# Shaping a nanobody against a DUF5703 family protein

A loop tryptophan marks the binding site on this target, a DUF5703 family protein from Propionibacteriaceae. The starting nanobody surrounds it with framework and CDR side chains, while CDR3 extends along a neighbouring helix and strand.

Target sequence: MSGAEFEVGQINLPRWVTNKQVQRVLTDQAEHGGWELMRLRQYRDGSRQAWLRRKIIKVRPTLYA

Starting nanobody: DVQLVESGGGLVQPGGSLRLSCAASGFTVSTAIMGWFRQAPGKEREFIGAIDAHGDSTFYAVSVKGRFTISRDNSKNTLYLQMNSLRPEDTAVYYCAAVVIDLSGISVSEYWGQGTLVTVSS

Co-folded model of the target and the binder:
Amino acid sequence: MSGAEFEVGQINLPRWVTNKQVQRVLTDQAEHGGWELMRLRQYRDGSRQAWLRRKIIKVRPTLYA
Amino acid sequence: DVQLVESGGGLVQPGGSLRLSCAASGFTVSTAIMGWFRQAPGKEREFIGAIDAHGDSTFYAVSVKGRFTISRDNSKNTLYLQMNSLRPEDTAVYYCAAVVIDLSGISVSEYWGQGTLVTVSS
């Protein structure tokens, strides 16, 4: 599959925030950071843990002659 | 510093209407997921409904759907709850809440107001 590199982040969400609302925020973040929802786990108290990823954009120095 | 201040509570007769306001400072309401909760004496806090960030999509608890409407005025940085067809069981302290997701630091902050009392009684 693709060899693209990603960085991963994690956030905790209270139970009253819906998955759709979180996805809306992450979609808007494409303009500001490129994070996307990778995984969501729900706990017994209704809270959730979301794992986010974004592609690592490596900017390599260019030597000028 | 973040602050949420609810107002507009009071005494109203059954079948009446009331509009609550939640004035926000320290963040922009359009960038937050915002919601309303209520708590009657001796009971657990109950979710009323929420409005998403950056849009006007709303979601309501079954107990209030069709009677309550959440809206946002971005120019006033204020969240509203319009309550219609009020019943005695709607008597509670109503709280405004906000969730701010900041992906620059991969953080989630949850803020709450101090509440405004609504009493529905004949």
């Amino acid at each position: 599959m693709s060899g693209a590199e990603f960085e991963v982040g994690q956030i905790n969400l209270p139970r009253w925030v819906t998955n759709k609302q979180v996805q809306r925020v992450l979609t808007d973040q494409a303009e500001h950071g490129g994070w996307e929802l990778m995984r969501l786990r729900q706990y017994r108290d209704g809270s959730r843990q979301a794992w986010l990823r974004r592609k690592i954009i490596k900017v390599r120095p260019t030597l000028y002659a | 510093d973040v602050q949420l201040v609810e107002s507009g509570g009071g005494l109203v007769q059954p079948g009446g209407s009331l509009r609550l306001s939640c004035a926000a400072s320290g963040f922009t309401v359009s960038t937050a997921i915002m919601g309303w909760f209520r708590q009657a004496p001796g009971k657990e806090r109950e979710f009323i409904g929420a409005i998403d960030a950056h849009g006007d999509s709303t979601f309501y608890a079954v107990s209030v759907k069709g009677r309550f409407t959440i809206s946002r005025d971005n120019s006033k940085n204020t969240l509203y709850l319009q309550m219609n067809s009020l019943r005695p069981e709607d008597t509670a302290v109503y709280y405004c809440a906000a969730v701010v997701i900041d992906l620059s630091g991969i953080s989630v902050s949850e803020y709450w107001g101090q509440g405004t009392l609504v009493t529905v009684s004949s």

All structures and binding outcomes here are computed, not measured. Numbering is sequential along each chain, with no antibody scheme. Each candidate is built from the best design so far, called the reference.

## A53Y/S57E/V108I

Does A53Y/S57E/V108I improve binding over the reference?

Prediction: No, binding is on a par, and the reference stays. In CDR2, Y53 gains a hydrogen bond to target D28, and E57 a salt bridge to target K20. In CDR3, I108 meets target I11 and L13 as valine does. Lost packing elsewhere, against target V25, L26 and D28, may offset the gains.

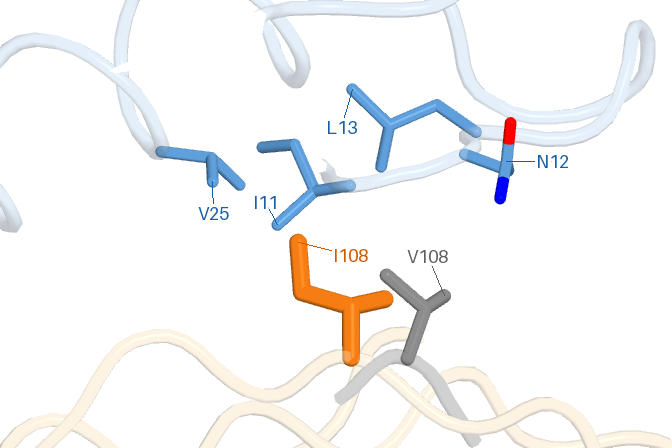
V108I beside target I11 and L13, with the old side chain gray, the new one orange and target residues blue. Throughout, dashed lines are the polar contacts of just the one model drawn; a bond that most other predictions lack is treated as absent in the text.

## L103R/I106A/S107R

Does L103R/I106A/S107R weaken the interaction?

Prediction: No, it tightens, and this candidate becomes the reference. CDR3 position 103 trades packing against target L26, Q29 and W35 for a salt bridge to D28, contact with H32 and a backbone hydrogen bond to W35. The smaller A106 still meets target W35, R107 only grazes the surface, and binder S104 gains a backbone hydrogen bond to target R54. Charge pairing with the helix plausibly helps, though no change is isolated.

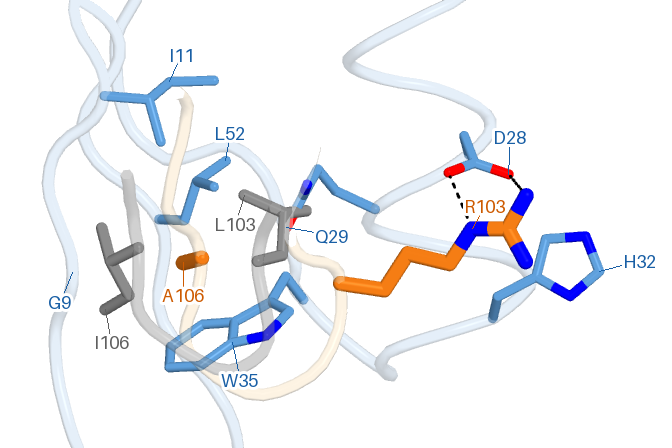
L103R and I106A near target D28, H32 and W35.

## D52L/R103L

What binding outcome is expected for D52L/R103L?

Prediction: Likely much impaired relative to the reference. The candidate cannot be placed reliably, so its contacts are unknown. In the reference, D52 in CDR2 pairs with target R24, and R103 with target D28. Leucine can form neither salt bridge, a likely cost.

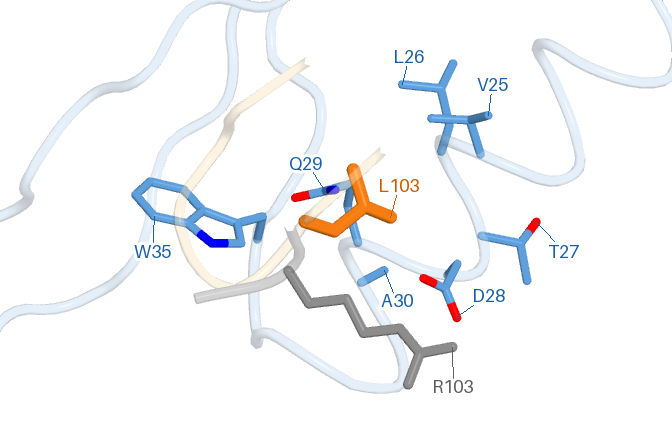
R103L laid onto the reference pose, near target D28, Q29 and W35.

## G35D/A53V

Does G35D/A53V bind better than the reference?

Prediction: No, binding declines sharply, and no dependable arrangement emerges. Binder G35 in CDR1 lies just beside target W16, while A53 has no stable contact. Aspartate may force a charge into the tryptophan's hydrophobic pocket, although valine's share is unknown.

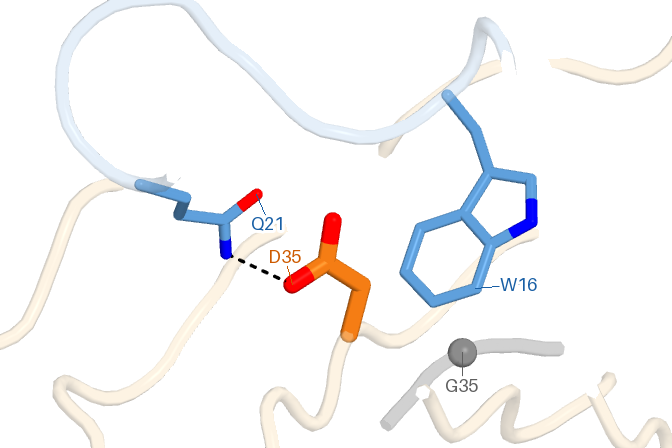
G35D near target W16 and Q21.

## I33R/R103L/V108L

Is the interaction weakened by I33R/R103L/V108L?

Prediction: Yes, greatly, leaving the binding geometry uncertain. Arginine replaces a CDR1 isoleucine that rests against target W16, V17 and Q21, and L103 cannot pair with target D28. Either could hurt, as could extra bulk at binder position 108.

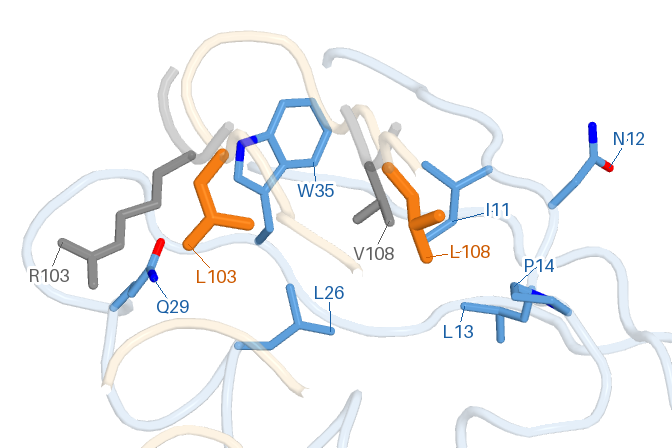
R103L and V108L near target I11, L13, Q29 and W35.

## A50Y/R103S/V108Y

How is A50Y/R103S/V108Y expected to fare?

Prediction: Likely far below the reference, with no trustworthy placement. Tyrosines may overfill the spaces where binder A50 meets target W16 and V108 meets target I11 and L13. Serine also removes the charge facing target D28.

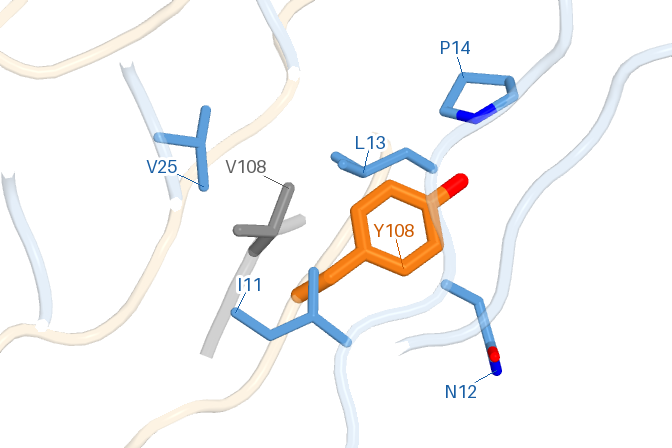
V108Y beside target I11, N12 and L13.

## V99W/R103H

Is binding improved with V99W/R103H?

Prediction: No, it declines. In CDR3, H103 keeps contact with target H32 but lacks the salt bridge to D28. W99 retains target P14 and W16 but loses V17, and binder I33 and A97 come away from W16. The large ring may disturb that pocket.

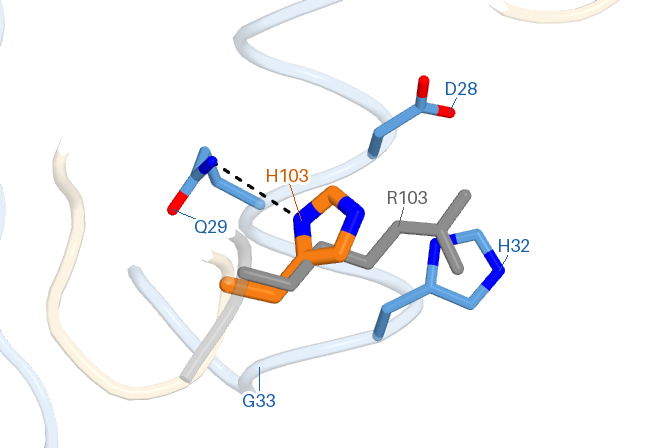
R103H near target D28, Q29 and H32.

## D52E/S104D/V108A

Does D52E/S104D/V108A loosen the interaction?

Prediction: No, it tightens, and these changes carry forward. E52 keeps the salt bridge to target R24 but loses Q21. D104 adds contact with target H32 and a backbone hydrogen bond to W35, which binder R103 gives up. A108 now only brushes target I11 and L13, while binder R103 and A106 gain backbone hydrogen bonds to target Q29. CDR3 may be settling closer to the helix, though the responsible change is unclear.

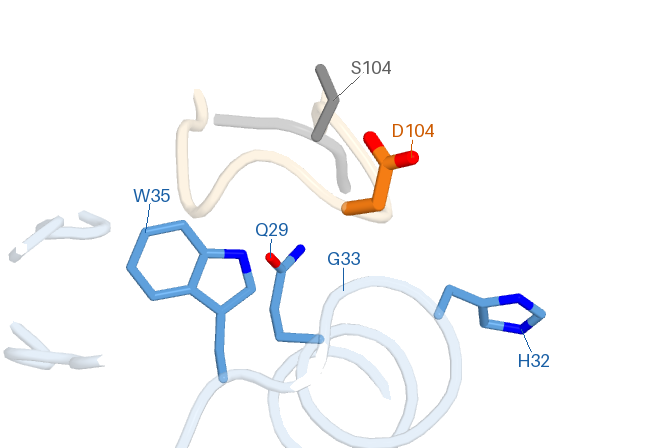
S104D near target Q29, H32 and W35.

## F59R/D104S

What is the expected effect of F59R/D104S?

Prediction: Likely improved binding, making this the new reference. Like phenylalanine, R59 in CDR2 lies against target T18, but it adds a hydrogen bond to the backbone of target W16. Restoring serine at 104 preserves that position's contacts, so they do not require aspartate. The new bond may help, as may removing a negative charge.

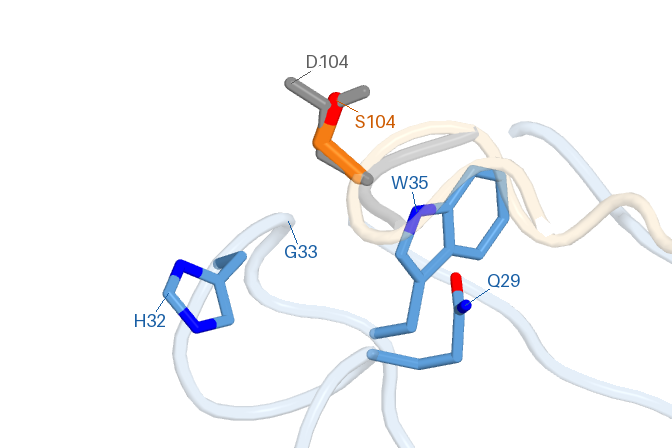
D104S near target Q29, H32 and W35.

## R59W/R103Y/E110Q

Compared with the reference, does R59W/R103Y/E110Q improve binding?

Prediction: No, binding declines. W59 and Q110 both preserve hydrogen bonds to target W16. Y103 lies against target D28, Q29 and H32 but cannot form the salt bridge, suggesting that aromatic packing does not replace charge pairing here. Binder A97 and A106 also lose some packing.

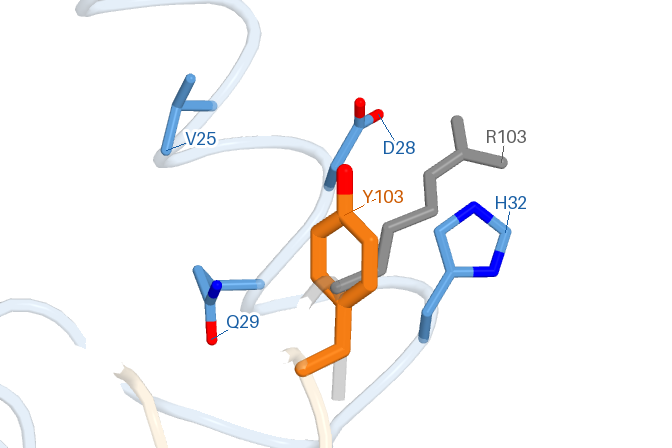
R103Y beside target D28, Q29 and H32.

## G105L/A108Y

Does G105L/A108Y weaken the interaction?

Prediction: Yes, severely. Y108 gains packing against target I11 and N12, while L105, like glycine, only skims the target. These contacts do not explain the drop. CDR3 may need a backbone shape at 105 that glycine adopts most easily.

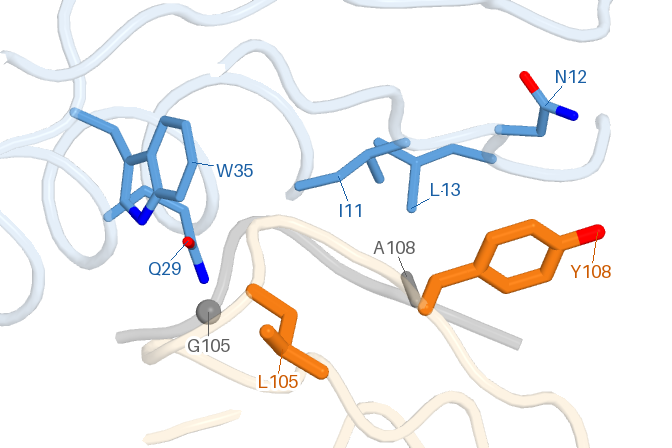
A108Y and G105L near target I11, N12 and W35.

## G35I/R59S/G105M

How should G35I/R59S/G105M compare with the reference?

Prediction: Binding is likely much impaired. Binder I33, A50 and A97 all lose their packing against target W16, and the short S59 loses the hydrogen bond to its backbone. M105 adds little contact. The disrupted pocket appears to outweigh new CDR2 contacts with target Q21 and D28.

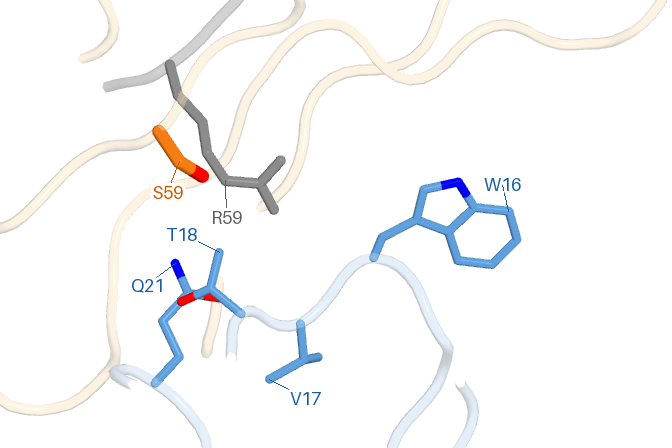
R59S near target W16, T18 and Q21.

## A97V/D102S/A106P

Does the A97V/D102S/A106P candidate bind more tightly?

Prediction: No, binding declines. V97 still meets target W16, and P106 adds contact with target I11. However, binder positions 102 and 106 lose their backbone hydrogen bonds to target Q29, and S104 loses its bond to target R54. Proline is rigid and lacks an amide hydrogen, so it may unsettle this network.

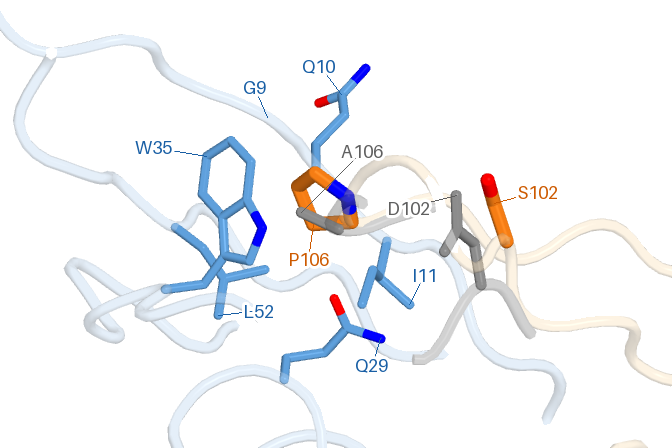
A106P and D102S near target I11, Q29 and W35.

## A97Y/G105V

Is the interaction weaker with A97Y/G105V?

Prediction: Yes, much weaker. Y97 in CDR3 still contacts target W16, but binder E110 loses its hydrogen bond there, and I33 parts from target Q21. Tyrosine may crowd the pocket, while V105, hardly in contact, may strain the loop.

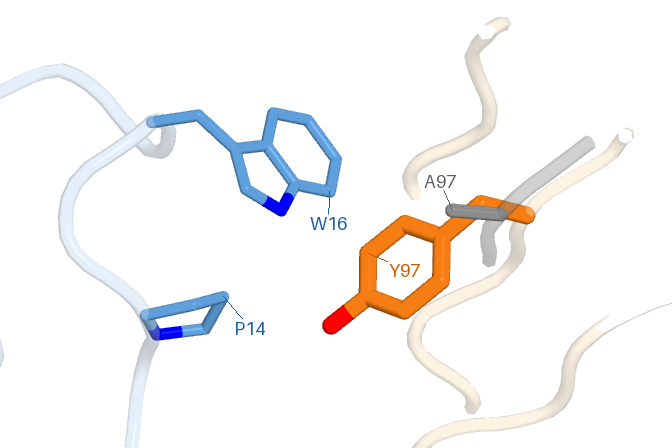
A97Y beside target P14 and W16.

## G35S/R59N/G105N

What binding outcome is expected for G35S/R59N/G105N?

Prediction: Likely greatly impaired. Binder S35 now touches target W16, but A97 no longer does. N59 loses the hydrogen bond to that tryptophan's backbone and only grazes target T18. N105 makes little contact, so any cost there probably comes from loop shape.

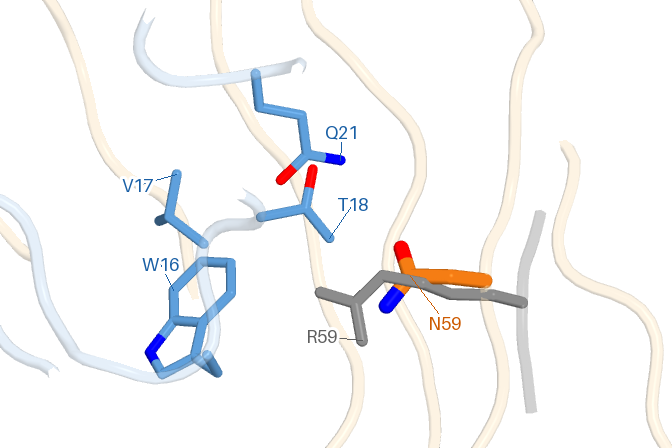
R59N near target W16, T18 and Q21.

## R59F/G105R/A106I

Does R59F/G105R/A106I improve on the reference?

Prediction: No, binding declines steeply. I106 spreads onto target I11 but loses the backbone hydrogen bond to Q29. F59 gives up the bond to target W16, and R105 finds no lasting partner. Extra hydrophobic contact seems a poor exchange for those bonds and the glycine.

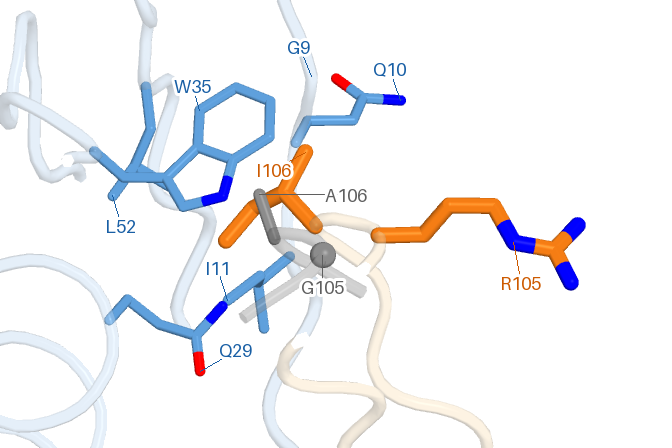
A106I and G105R near target G9, I11, Q29 and W35.

## A106E/E110Y

Does A106E/E110Y weaken the interaction?

Prediction: Yes, drastically, and the candidate has no reliable placement. Glutamate would put a charge where alanine nestles against target G9, W35 and L52. Tyrosine replaces a glutamate that contacts target P14 and hydrogen-bonds to W16. Either could be responsible.

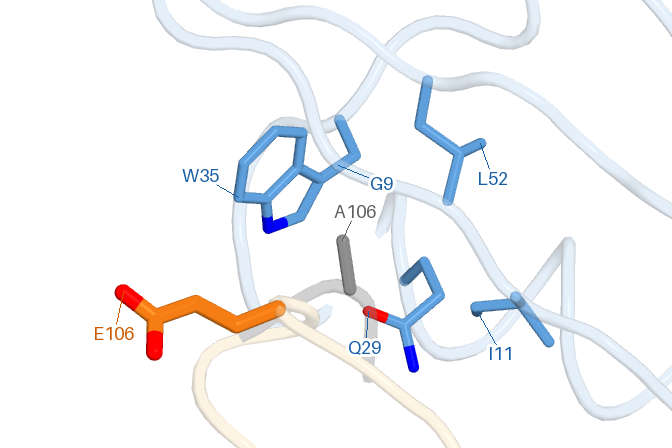
A106E laid onto the reference pose, near target G9, W35 and L52.

## The resulting design: D52E/F59R/L103R/I106A/S107R/V108A

The best design is the reference established by F59R/D104S. It is predicted to bind far better than the starting nanobody, with a confidently modelled interface.

Final sequence: DVQLVESGGGLVQPGGSLRLSCAASGFTVSTAIMGWFRQAPGKEREFIGAIEAHGDSTRYAVSVKGRFTISRDNSKNTLYLQMNSLRPEDTAVYYCAAVVIDRSGARASEYWGQGTLVTVSS

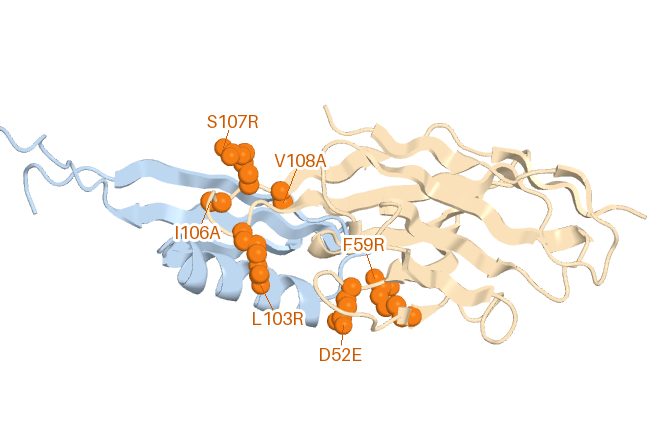
The whole final complex, with the target pale blue, the binder pale orange and side chains that differ from the start as orange spheres.

## What does this target want from a binder?

The predictions favor a close-fitting hydrophobic pocket for target W16, built from binder I33, F37, F47, A50, A97 and V99. At its rim, binder R59 and E110 supply hydrogen bonds. Binder positions 35, 50 and 97 appear best kept small.

Along the target helix, they favor hydrophobic I101 against target V25 and positively charged R103 opposite target D28. Binder residues 102, 103, 104 and 106 secure CDR3 through backbone hydrogen bonds to target Q29, W35 and R54. Glycine at 105 and alanines at 106 and 108 seem to suit this arrangement.

The predictions argue against adding bulk or charge inside the tryptophan pocket, removing R103, or trading backbone hydrogen bonds for larger side chains. Every candidate replacing binder G35 or G105 is predicted to bind far worse, although neither glycine makes much contact. Because the changes come in groups, these single-position preferences remain inferences.